# A minibinder against the terminal strand and helix of TsaE

The target is the tRNA threonylcarbamoyladenosine biosynthesis protein TsaE: MAIILKLTLHSESETYDFAHQLARCAQLVDNSIVIYLEGDLGVGKTTLARGFIQFYGFKRVKSPTYSLVESYVNDKVNIHHFDCYRLSDAQELEYIGIREYLTPGHIQLIEWADLGKGIIASADMMIKITDDFDKRELEIITYTQVGKKLLTCINL

The starting design is a minibinder of 67 residues: NPVIARYEKDGDNTLYVLEKADGSEFSLYLKPGRTAVEDVKFDENGEIKEITIYVMPEEEAEAAAAQ

Computed backbone of the complex, before any changes:
């Protein structure tokens, strides 16, 4: 039941625009949301995450590469940005209390999810970003009805 | 059996709608004049598998405006 949507973004500005649309739509979904961000270093995963988080008004968006997670909480949203890149073992996520970040009704953005496999929640949506010179090819894969609600809401 | 594709207006938005034989629908919001559905692929059960979206490059929009 997975649906794949493919598109090409032509600038970093378009990556921010997509991230803002995704965040707007996530606000309208009453369920917990888990989004995987996949791609090589520097392709725009963190840019997409930053745009998503900034949509809700957070000014300081920090990379979770060393802390494994950065959380952004206000009266509107609970966002948890994970980066599993530096994990040597997925069990390291247990030491930071990852289960507290898997609370229903929260939004999880997970970079390098394969390295956290077995501990992190299953995705509602995966966004794969591939570098193509000045452009970025996005492959968006929806796994759940929550993921499909996000996809059908976004103004492409 | 047949999947019917159509474009609809929903206020200022444009929807691309795929209607299946059982009457259920899948839709995507598009920006008129900027994005369009380029291709749709179905699996062996007639369910939507893959959709390709065309996004007009900014350079093309700028070149067209320079005419």
């Amino acid at each position: 039941m997975a649906i794949i949507l493919k598109l090409t973004l032509h600038s970093e500005s378009e990556t921010y625009d997509f991230a803002h649309q995704l965040a707007r739509c996530a606000q309208l979904v009453d369920n917990s949301i888990v989004i995987y961000l996949e791609g090589d270093l520097g392709v725009g995963k963190t840019t997409l995450a930053r745009g998503f988080i900034q949509f809700y008004g957070f000014k300081r968006v920090k990379s979770p590469t060393y802390s494994l997670v950065e959380s952004y909480v206000n009266d509107k949203v609970n966002i948890h940005h994970f980066d599993c890149y530096r994990l040597s073992d997925a069990q390291e996520l247990e030491y930071i209390g990852i289960r507290e970040y898997l609370t229903p009704g929260h939004i999880q953005l997970i970079e390098w999810a394969d390295l956290g496999k077995g501990i992190i929640a299953s995705a509602d949506m995966m966004i794969k970003i591939t570098d193509d010179f000045d452009k970025r090819e996005l492959e968006i894969i929806t796994y759940t009805q929550v993921g499909k609600k996000l996809l059908t809401c976004i103004n492409l | 059996n047949p999947v019917i594709a159509r474009y609809e207006k929903d206020g200022d938005n444009t929807l691309y709608v795929l209607e299946k034989a059982d009457g259920s629908e899948f839709s995507l919001y598009l920006k008129p004049g900027r994005t369009a559905v380029e291709d749709v692929k179905f699996d062996e059960n007639g369910e939507i598998k893959e959709i390709t979206i065309y996004v007009m490059p900014e350079e093309e929009a700028e070149a067209a405006a320079a005419q």

The site brings together the two ends of the target chain. Binder strand 5 pairs with the target's N-terminal strand through backbone hydrogen bonds to Ile4 and Lys6. Binder strand 3 lies against the target's C-terminal helix, at Leu151 and Thr152, and its tail, at Asn155 and Leu156.

All structures and outcomes here are computed predictions, not laboratory measurements. Each mutant is made from the template, meaning the best design so far, and compared with it. Mutations are always in the binder.

## The strand pairing and the target's tail

The first mutant changes lysine 49 to tryptophan and glutamate 50 to glutamine in strand 5, and glutamate 58 to leucine in the helix. Its predicted effect is to reduce binding, so the template stays. Position 49 keeps its backbone bond to target Ile4, and Leu58 replaces a like-charge approach to target Glu14 with a backbone hydrogen bond. However, neutral Gln50 loses the salt bridge to target Lys6, and binder Leu28 leaves target Leu5 and Leu156. These losses may outweigh the relief near Glu14.

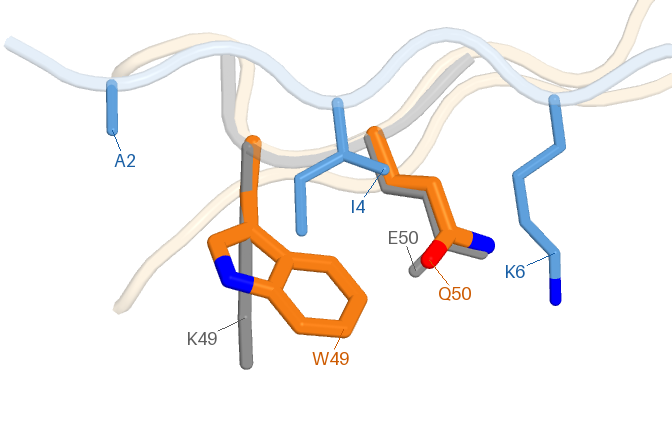
Lysine 49 to tryptophan and glutamate 50 to glutamine, with old side chains gray, new ones orange, and target Ala2, Ile4 and Lys6 blue. The close-ups each come from a single predicted structure, whose polar contacts are dashed; some don't hold up in repeat predictions, and the text doesn't count them.

Changing tyrosine 29 to asparagine, in strand 3, is predicted to give an equivalent binder, and is not kept. Asn29 preserves the contact with target Asn155 and the backbone bond to target Leu156, and adds a hydrogen bond to Asn155. The aromatic ring appears dispensable.

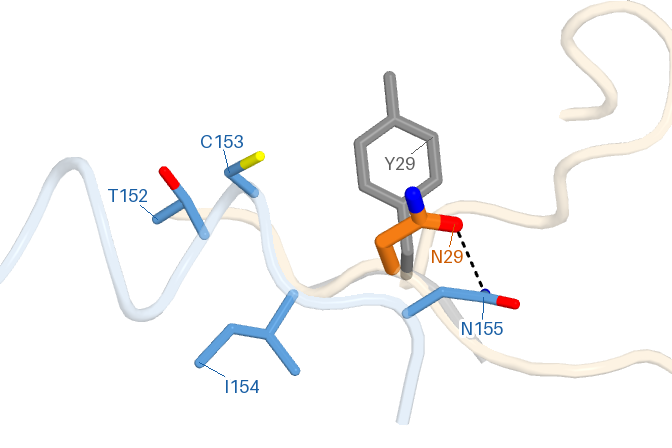
Tyrosine 29 to asparagine, beside target Thr152, Cys153, Ile154 and Asn155.

According to the prediction, tyrosine 29 to arginine makes the binder no better or worse at holding the target. Arg29 keeps the tyrosine's contacts and reaches the backbone of target Thr152, while binder Ile51 gains contact with target Leu5. The added hydrogen bond may do little more than replace one with water. Tyr29 stays.

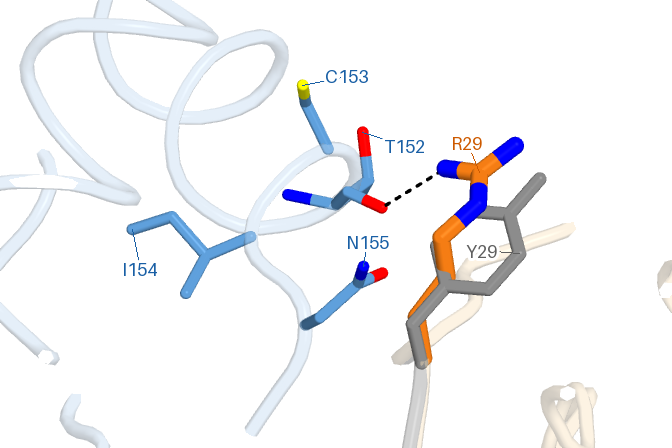
Tyrosine 29 to arginine, with target residues Thr152 through Asn155.

The binder bearing proline 57 to serine, at the end of strand 5, is expected to engage the target about as tightly as the template does. Both residues rest against target His10. Binder Lys31 trades packing against target Asn155 for a hydrogen bond to its backbone, and binder Arg34 loses its salt bridge to target Glu14, suggesting that this bridge is not essential. Pro57 stays.

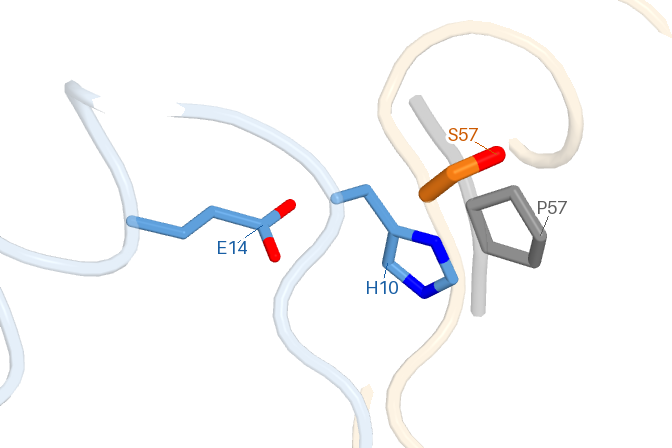
Proline 57 to serine, near target His10 and Glu14.

After leucine 30 to threonine, in strand 3, the modelled binder holds on about as tightly as the template. The smaller, more polar side chain gives up target Leu156 and only grazes Asn155. Binder Leu28 moves from target Leu5 and Leu156 to Thr152, and binder Tyr29 loses its backbone bond to Leu156. New contacts may compensate: binder Lys31 bonds to the backbone of Leu156, and binder Ile51 meets Leu5. The mutation is not kept.

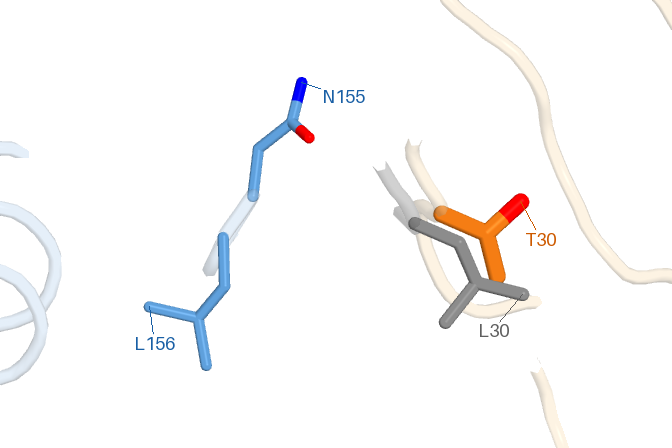
Leucine 30 to threonine, beside target Asn155 and Leu156.

## The surface around target Leu5

If glutamate 50 to tyrosine, isoleucine 53 to tryptophan and valine 55 to serine are applied to strand 5, predicted binding falls sharply. The mutant cannot be placed reliably on the target and is dropped. In the template, Glu50 pairs with target Lys6, Ile53 sits against target Leu5 and Leu156, and Val55 touches target Leu7 and His10. Tryptophan may be too bulky for its place, while the other mutations remove a charge and a nonpolar contact.

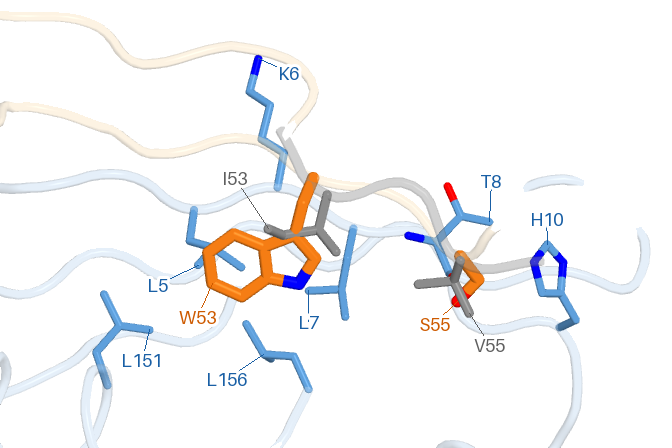
Isoleucine 53 to tryptophan and valine 55 to serine, laid onto the template's pose near target Leu5, Leu7, His10 and Leu156.

Another mutant combines asparagine 13 to leucine in strand 2, leucine 28 to serine in strand 3 and arginine 34 to glutamate in strand 4. Its computed effect is a large reduction in binding, with no trustworthy bound arrangement, and it is set aside. Serine probably cannot replace Leu28 against target Leu5, Leu151 and Leu156, and Glu34 could repel target Glu14, the arginine's partner. Asn13 only brushes target Asn155 in the template, but the three effects cannot be separated.

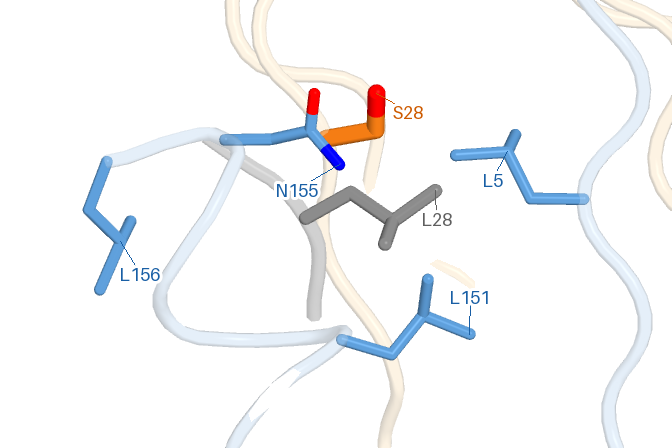
Leucine 28 to serine, with target Leu5, Leu151, Asn155 and Leu156.

Together, lysine 31 to alanine in strand 3, isoleucine 48 to tryptophan in a loop and isoleucine 51 to leucine in strand 5 are predicted to make a far poorer binder. Its position is uncertain, and the template stays. Alanine removes the long side chain that lies along target Asn155 and Leu156. Tryptophan adds bulk near target Ala2 and Ile3, and leucine, which favors strands less than isoleucine does, might weaken the pairing with target Ile4 and Lys6.

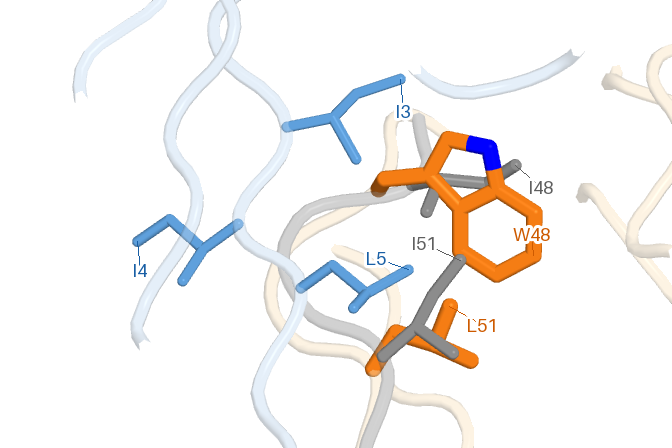
Isoleucine 51 to leucine and isoleucine 48 to tryptophan, laid onto the template's pose beside target Ile3, Ile4 and Leu5.

According to the prediction, isoleucine 48 to tryptophan, glutamate 50 to phenylalanine and isoleucine 53 to alanine make the binder much worse at holding the target. No dependable complex emerges, and none is kept. Alanine would plausibly leave a gap where Ile53 meets target Leu5 and Leu156, and phenylalanine cannot form the salt bridge to target Lys6. The bulk of Trp48 may also contribute.

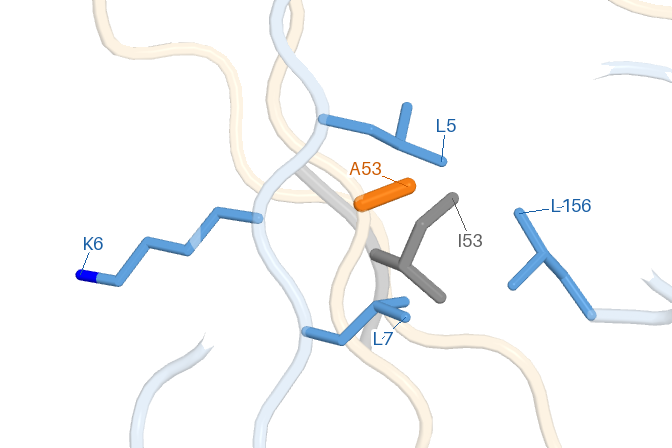
Isoleucine 53 to alanine, with target Leu5, Lys6, Leu7 and Leu156.

## The rim and the scaffold behind it

The binder bearing serine 27 to glutamate, in strand 3, is predicted to engage the target about as tightly as the template does. Either side chain only skims target Thr152, and the new charge finds no partner. Ser27 stays.

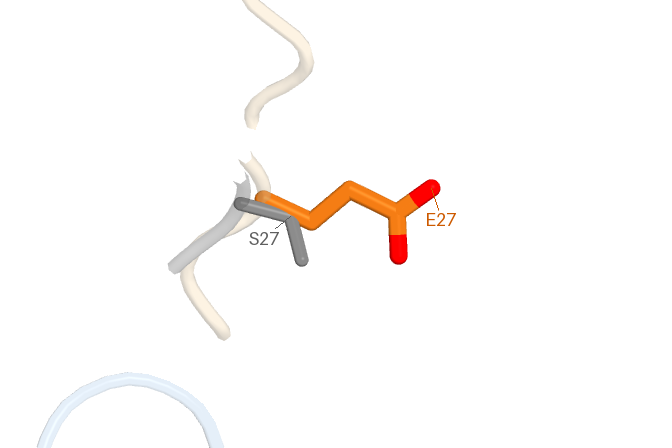
Serine 27 to glutamate, with no target residue close enough to draw.

After alanine 5 to isoleucine in strand 1, tyrosine 16 to phenylalanine in strand 2 and alanine 64 to leucine in the helix, the binder is expected to hold on more loosely. None of these positions contacts the target steadily before or after, so the contacts do not explain the loss. The template stays.

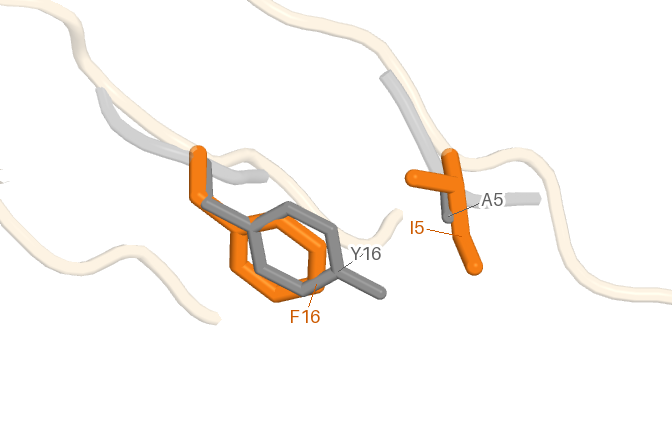
Alanine 5 to isoleucine and tyrosine 16 to phenylalanine, with no target residue near enough to show.

If lysine 49 to tyrosine is applied to strand 5, computed binding stays roughly flat. The bond to target Ile4 survives, as suits an interaction between backbones. Binder Glu47 and Ile51 pick up target Met1 and Leu5 respectively, while binder Leu28 loses target Leu156. Lys49 is retained.

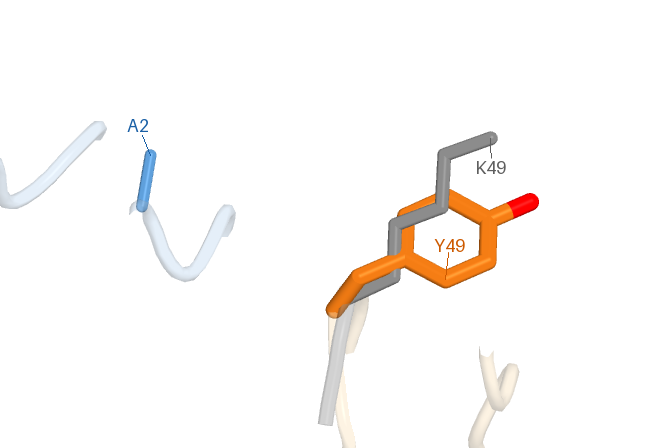
Lysine 49 to tyrosine, beside target Ala2.

The next mutant changes lysine 20 to phenylalanine, in strand 2. Its predicted effect is to improve binding, and it becomes the template. Neither side chain has a steady target contact in this comparison, so the contacts leave the gain unexplained. Phenylalanine suits β-strands and might steady the binder's sheet.

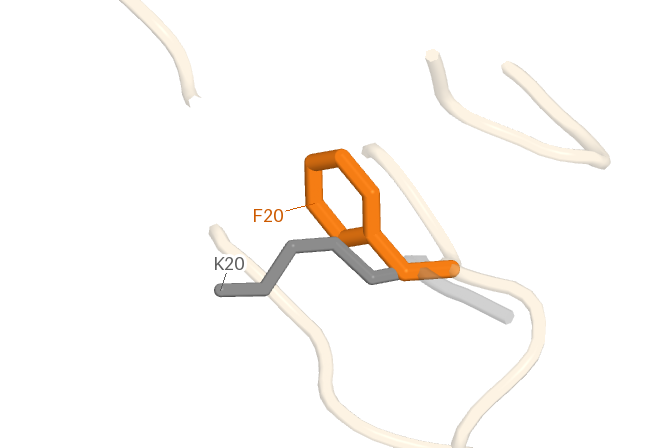
Lysine 20 to phenylalanine, with no target residue within drawing range.

## The target's C-terminal helix and neighboring strand

Combining proline 2 to arginine in the opening loop, lysine 31 to arginine in strand 3 and glutamate 58 to lysine in the helix is predicted to give an equivalent binder. Arg31 still lies along target Asn155 and Leu156 and adds a salt bridge to target Asp17, while position 58 no longer puts a like charge near target Glu14. Binder Phe20 and Ile48 gain target Met1, and binder Phe26 gains target Leu151. Losses may offset this: binder Leu28 leaves target Leu5, binder Thr35 leaves Leu156, and binder Lys49 loses its backbone bond to target Ile4. The template is unchanged.

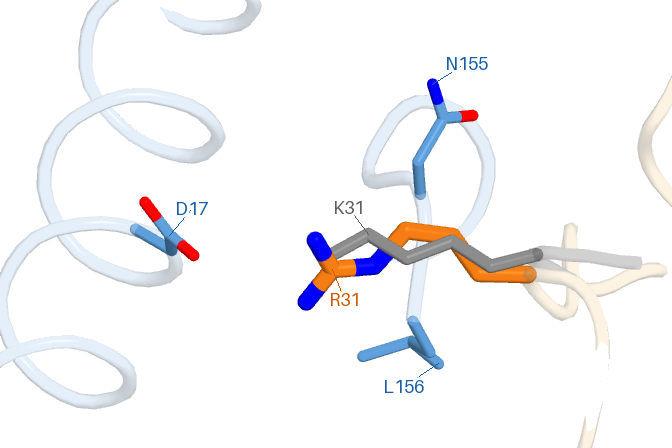
Lysine 31 to arginine, with target Asp17, Asn155 and Leu156.

According to the prediction, tyrosine 29 to glutamine makes the binder no better or worse at holding the target. The ring's packing against target Cys153 and Asn155 gives way to a hydrogen bond with the Cys153 backbone, and the backbone bond to target Leu156 persists. The exchange looks even, and this mutant is not adopted.

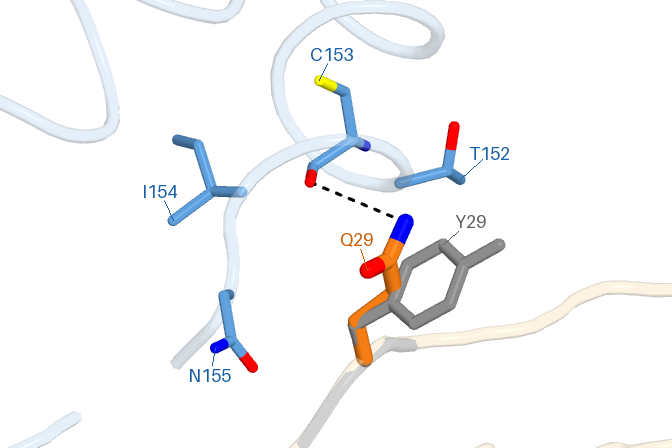
Tyrosine 29 to glutamine, beside target Thr152, Cys153, Ile154 and Asn155.

The binder bearing leucine 28 to arginine in strand 3, with threonine 52 to tyrosine and isoleucine 53 to glutamate in strand 5, is expected to engage the target far less tightly. It has no credible docked position and is dropped. In the template, Thr52 only grazes target Lys6, but Leu28 and Ile53 together cover target Leu5, Leu151 and Leu156. Burying charges against those leucines is probably costly.

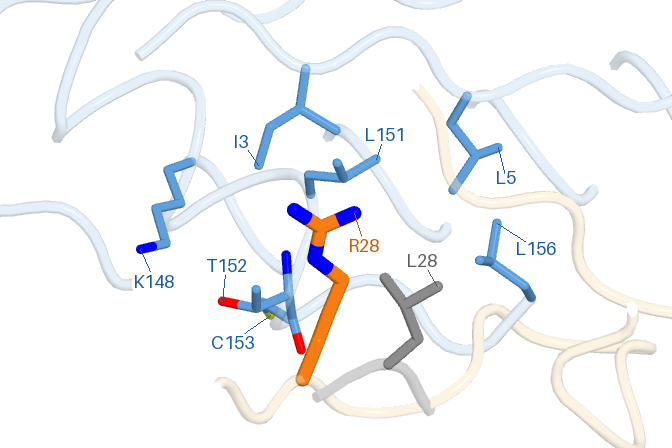
Leucine 28 to arginine, laid onto the template's pose among target Ile3, Leu5, Leu151 and Leu156.

After proline 2 to arginine in the opening loop, tyrosine 29 to glutamine in strand 3 and arginine 34 to isoleucine in strand 4, the modelled binder holds on more tightly. This mutant becomes the template. Position 2 still has no steady target contact. Gln29 replaces the ring's packing with hydrogen bonds to the backbone of target Thr152 and Cys153, and Ile34 gives up the salt bridge to target Glu14, just brushing target Leu156.

The binder also shifts on the target. Its Phe20 reaches target Met1, its Phe26 moves from target Thr152 to Leu151, and its Ser27 backbone bonds to Thr152, while its Leu28 and Thr35 lose target Leu5 and Leu156 respectively. The new seating may account for the gain. Gln29 alone makes no clear difference, and neither Arg2 nor Ile34 is tested alone, so the credit belongs to the combination.

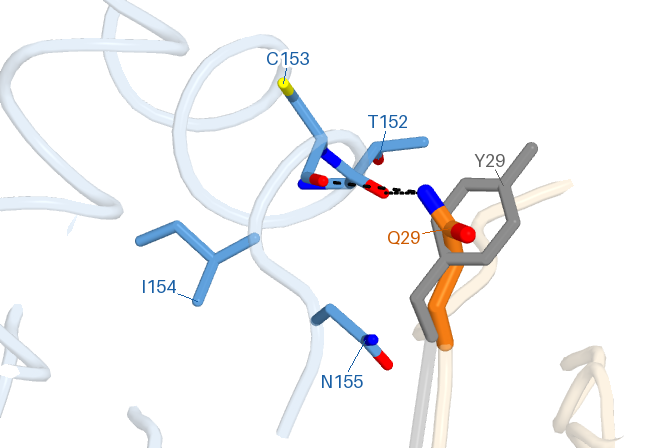
Tyrosine 29 to glutamine in the triple mutant, with target Thr152 through Asn155.

If isoleucine 51 to valine is applied to strand 5, predicted binding stays about level. In the shifted template, Ile51 makes backbone bonds to target Ala2 and Ile4 and touches target Met1. Valine loses Met1 but keeps the bonds, perhaps because it is also β-branched and suits a strand. Ile51 stays.

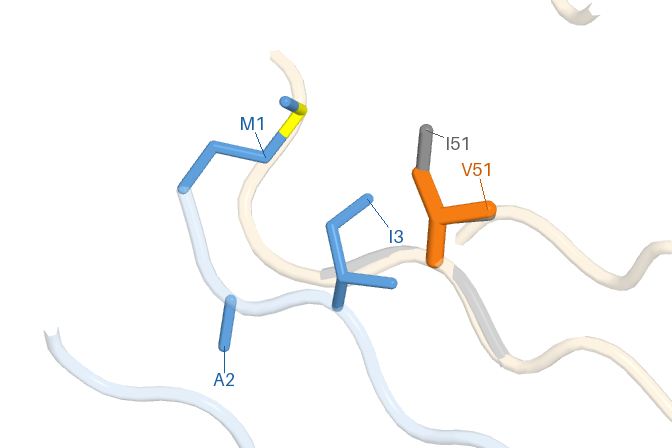
Isoleucine 51 to valine, beside target Met1, Ala2 and Ile3.

## The whole interface

The best design carries proline 2 to arginine, lysine 20 to phenylalanine, tyrosine 29 to glutamine and arginine 34 to isoleucine: NRVIARYEKDGDNTLYVLEFADGSEFSLQLKPGITAVEDVKFDENGEIKEITIYVMPEEEAEAAAAQ

It is predicted to bind better than the starting design, and its interface is modelled with confidence. The strand pairing has slid by two residues, so that binder Lys49 now bonds to target Ala2 and binder Val55 to target Lys6.

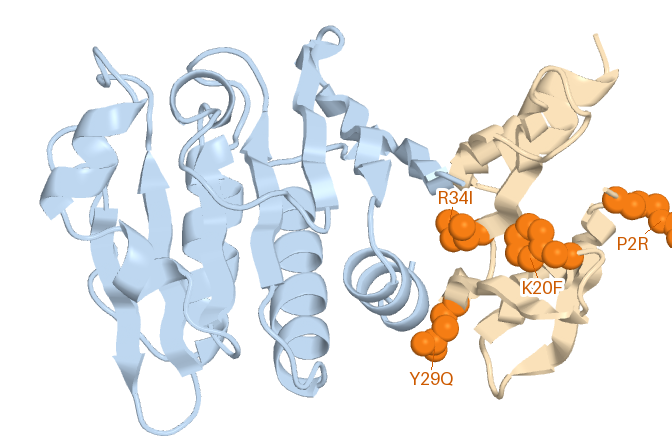
The final complex, with the target pale blue, the binder pale orange and the side chains that differ from the start as orange spheres.

The predictions favor a binder that pairs with the target's N-terminal strand and covers the nonpolar surface beside it. The backbones of binder positions 49, 51, 53 and 55 provide the pairing, with β-branched side chains at the last three. Hydrophobic binder residues Phe26, Leu28, Ile53 and Val55 together cover target Ile3, Leu5, Leu151 and Leu156. Along the target's tail, binder position 29 supplies a backbone bond and accepts several polar side chains, while position 31 suits a long lysine or arginine. Phe20 is favored, as is the combination of Arg2, Gln29 and Ile34.

Extra polar contacts at the rim bring little predicted benefit by themselves. The predictions argue against small or charged residues at 28 and 53, and against tryptophan at 48 or 53, although each of these warnings comes from mutants with several changes.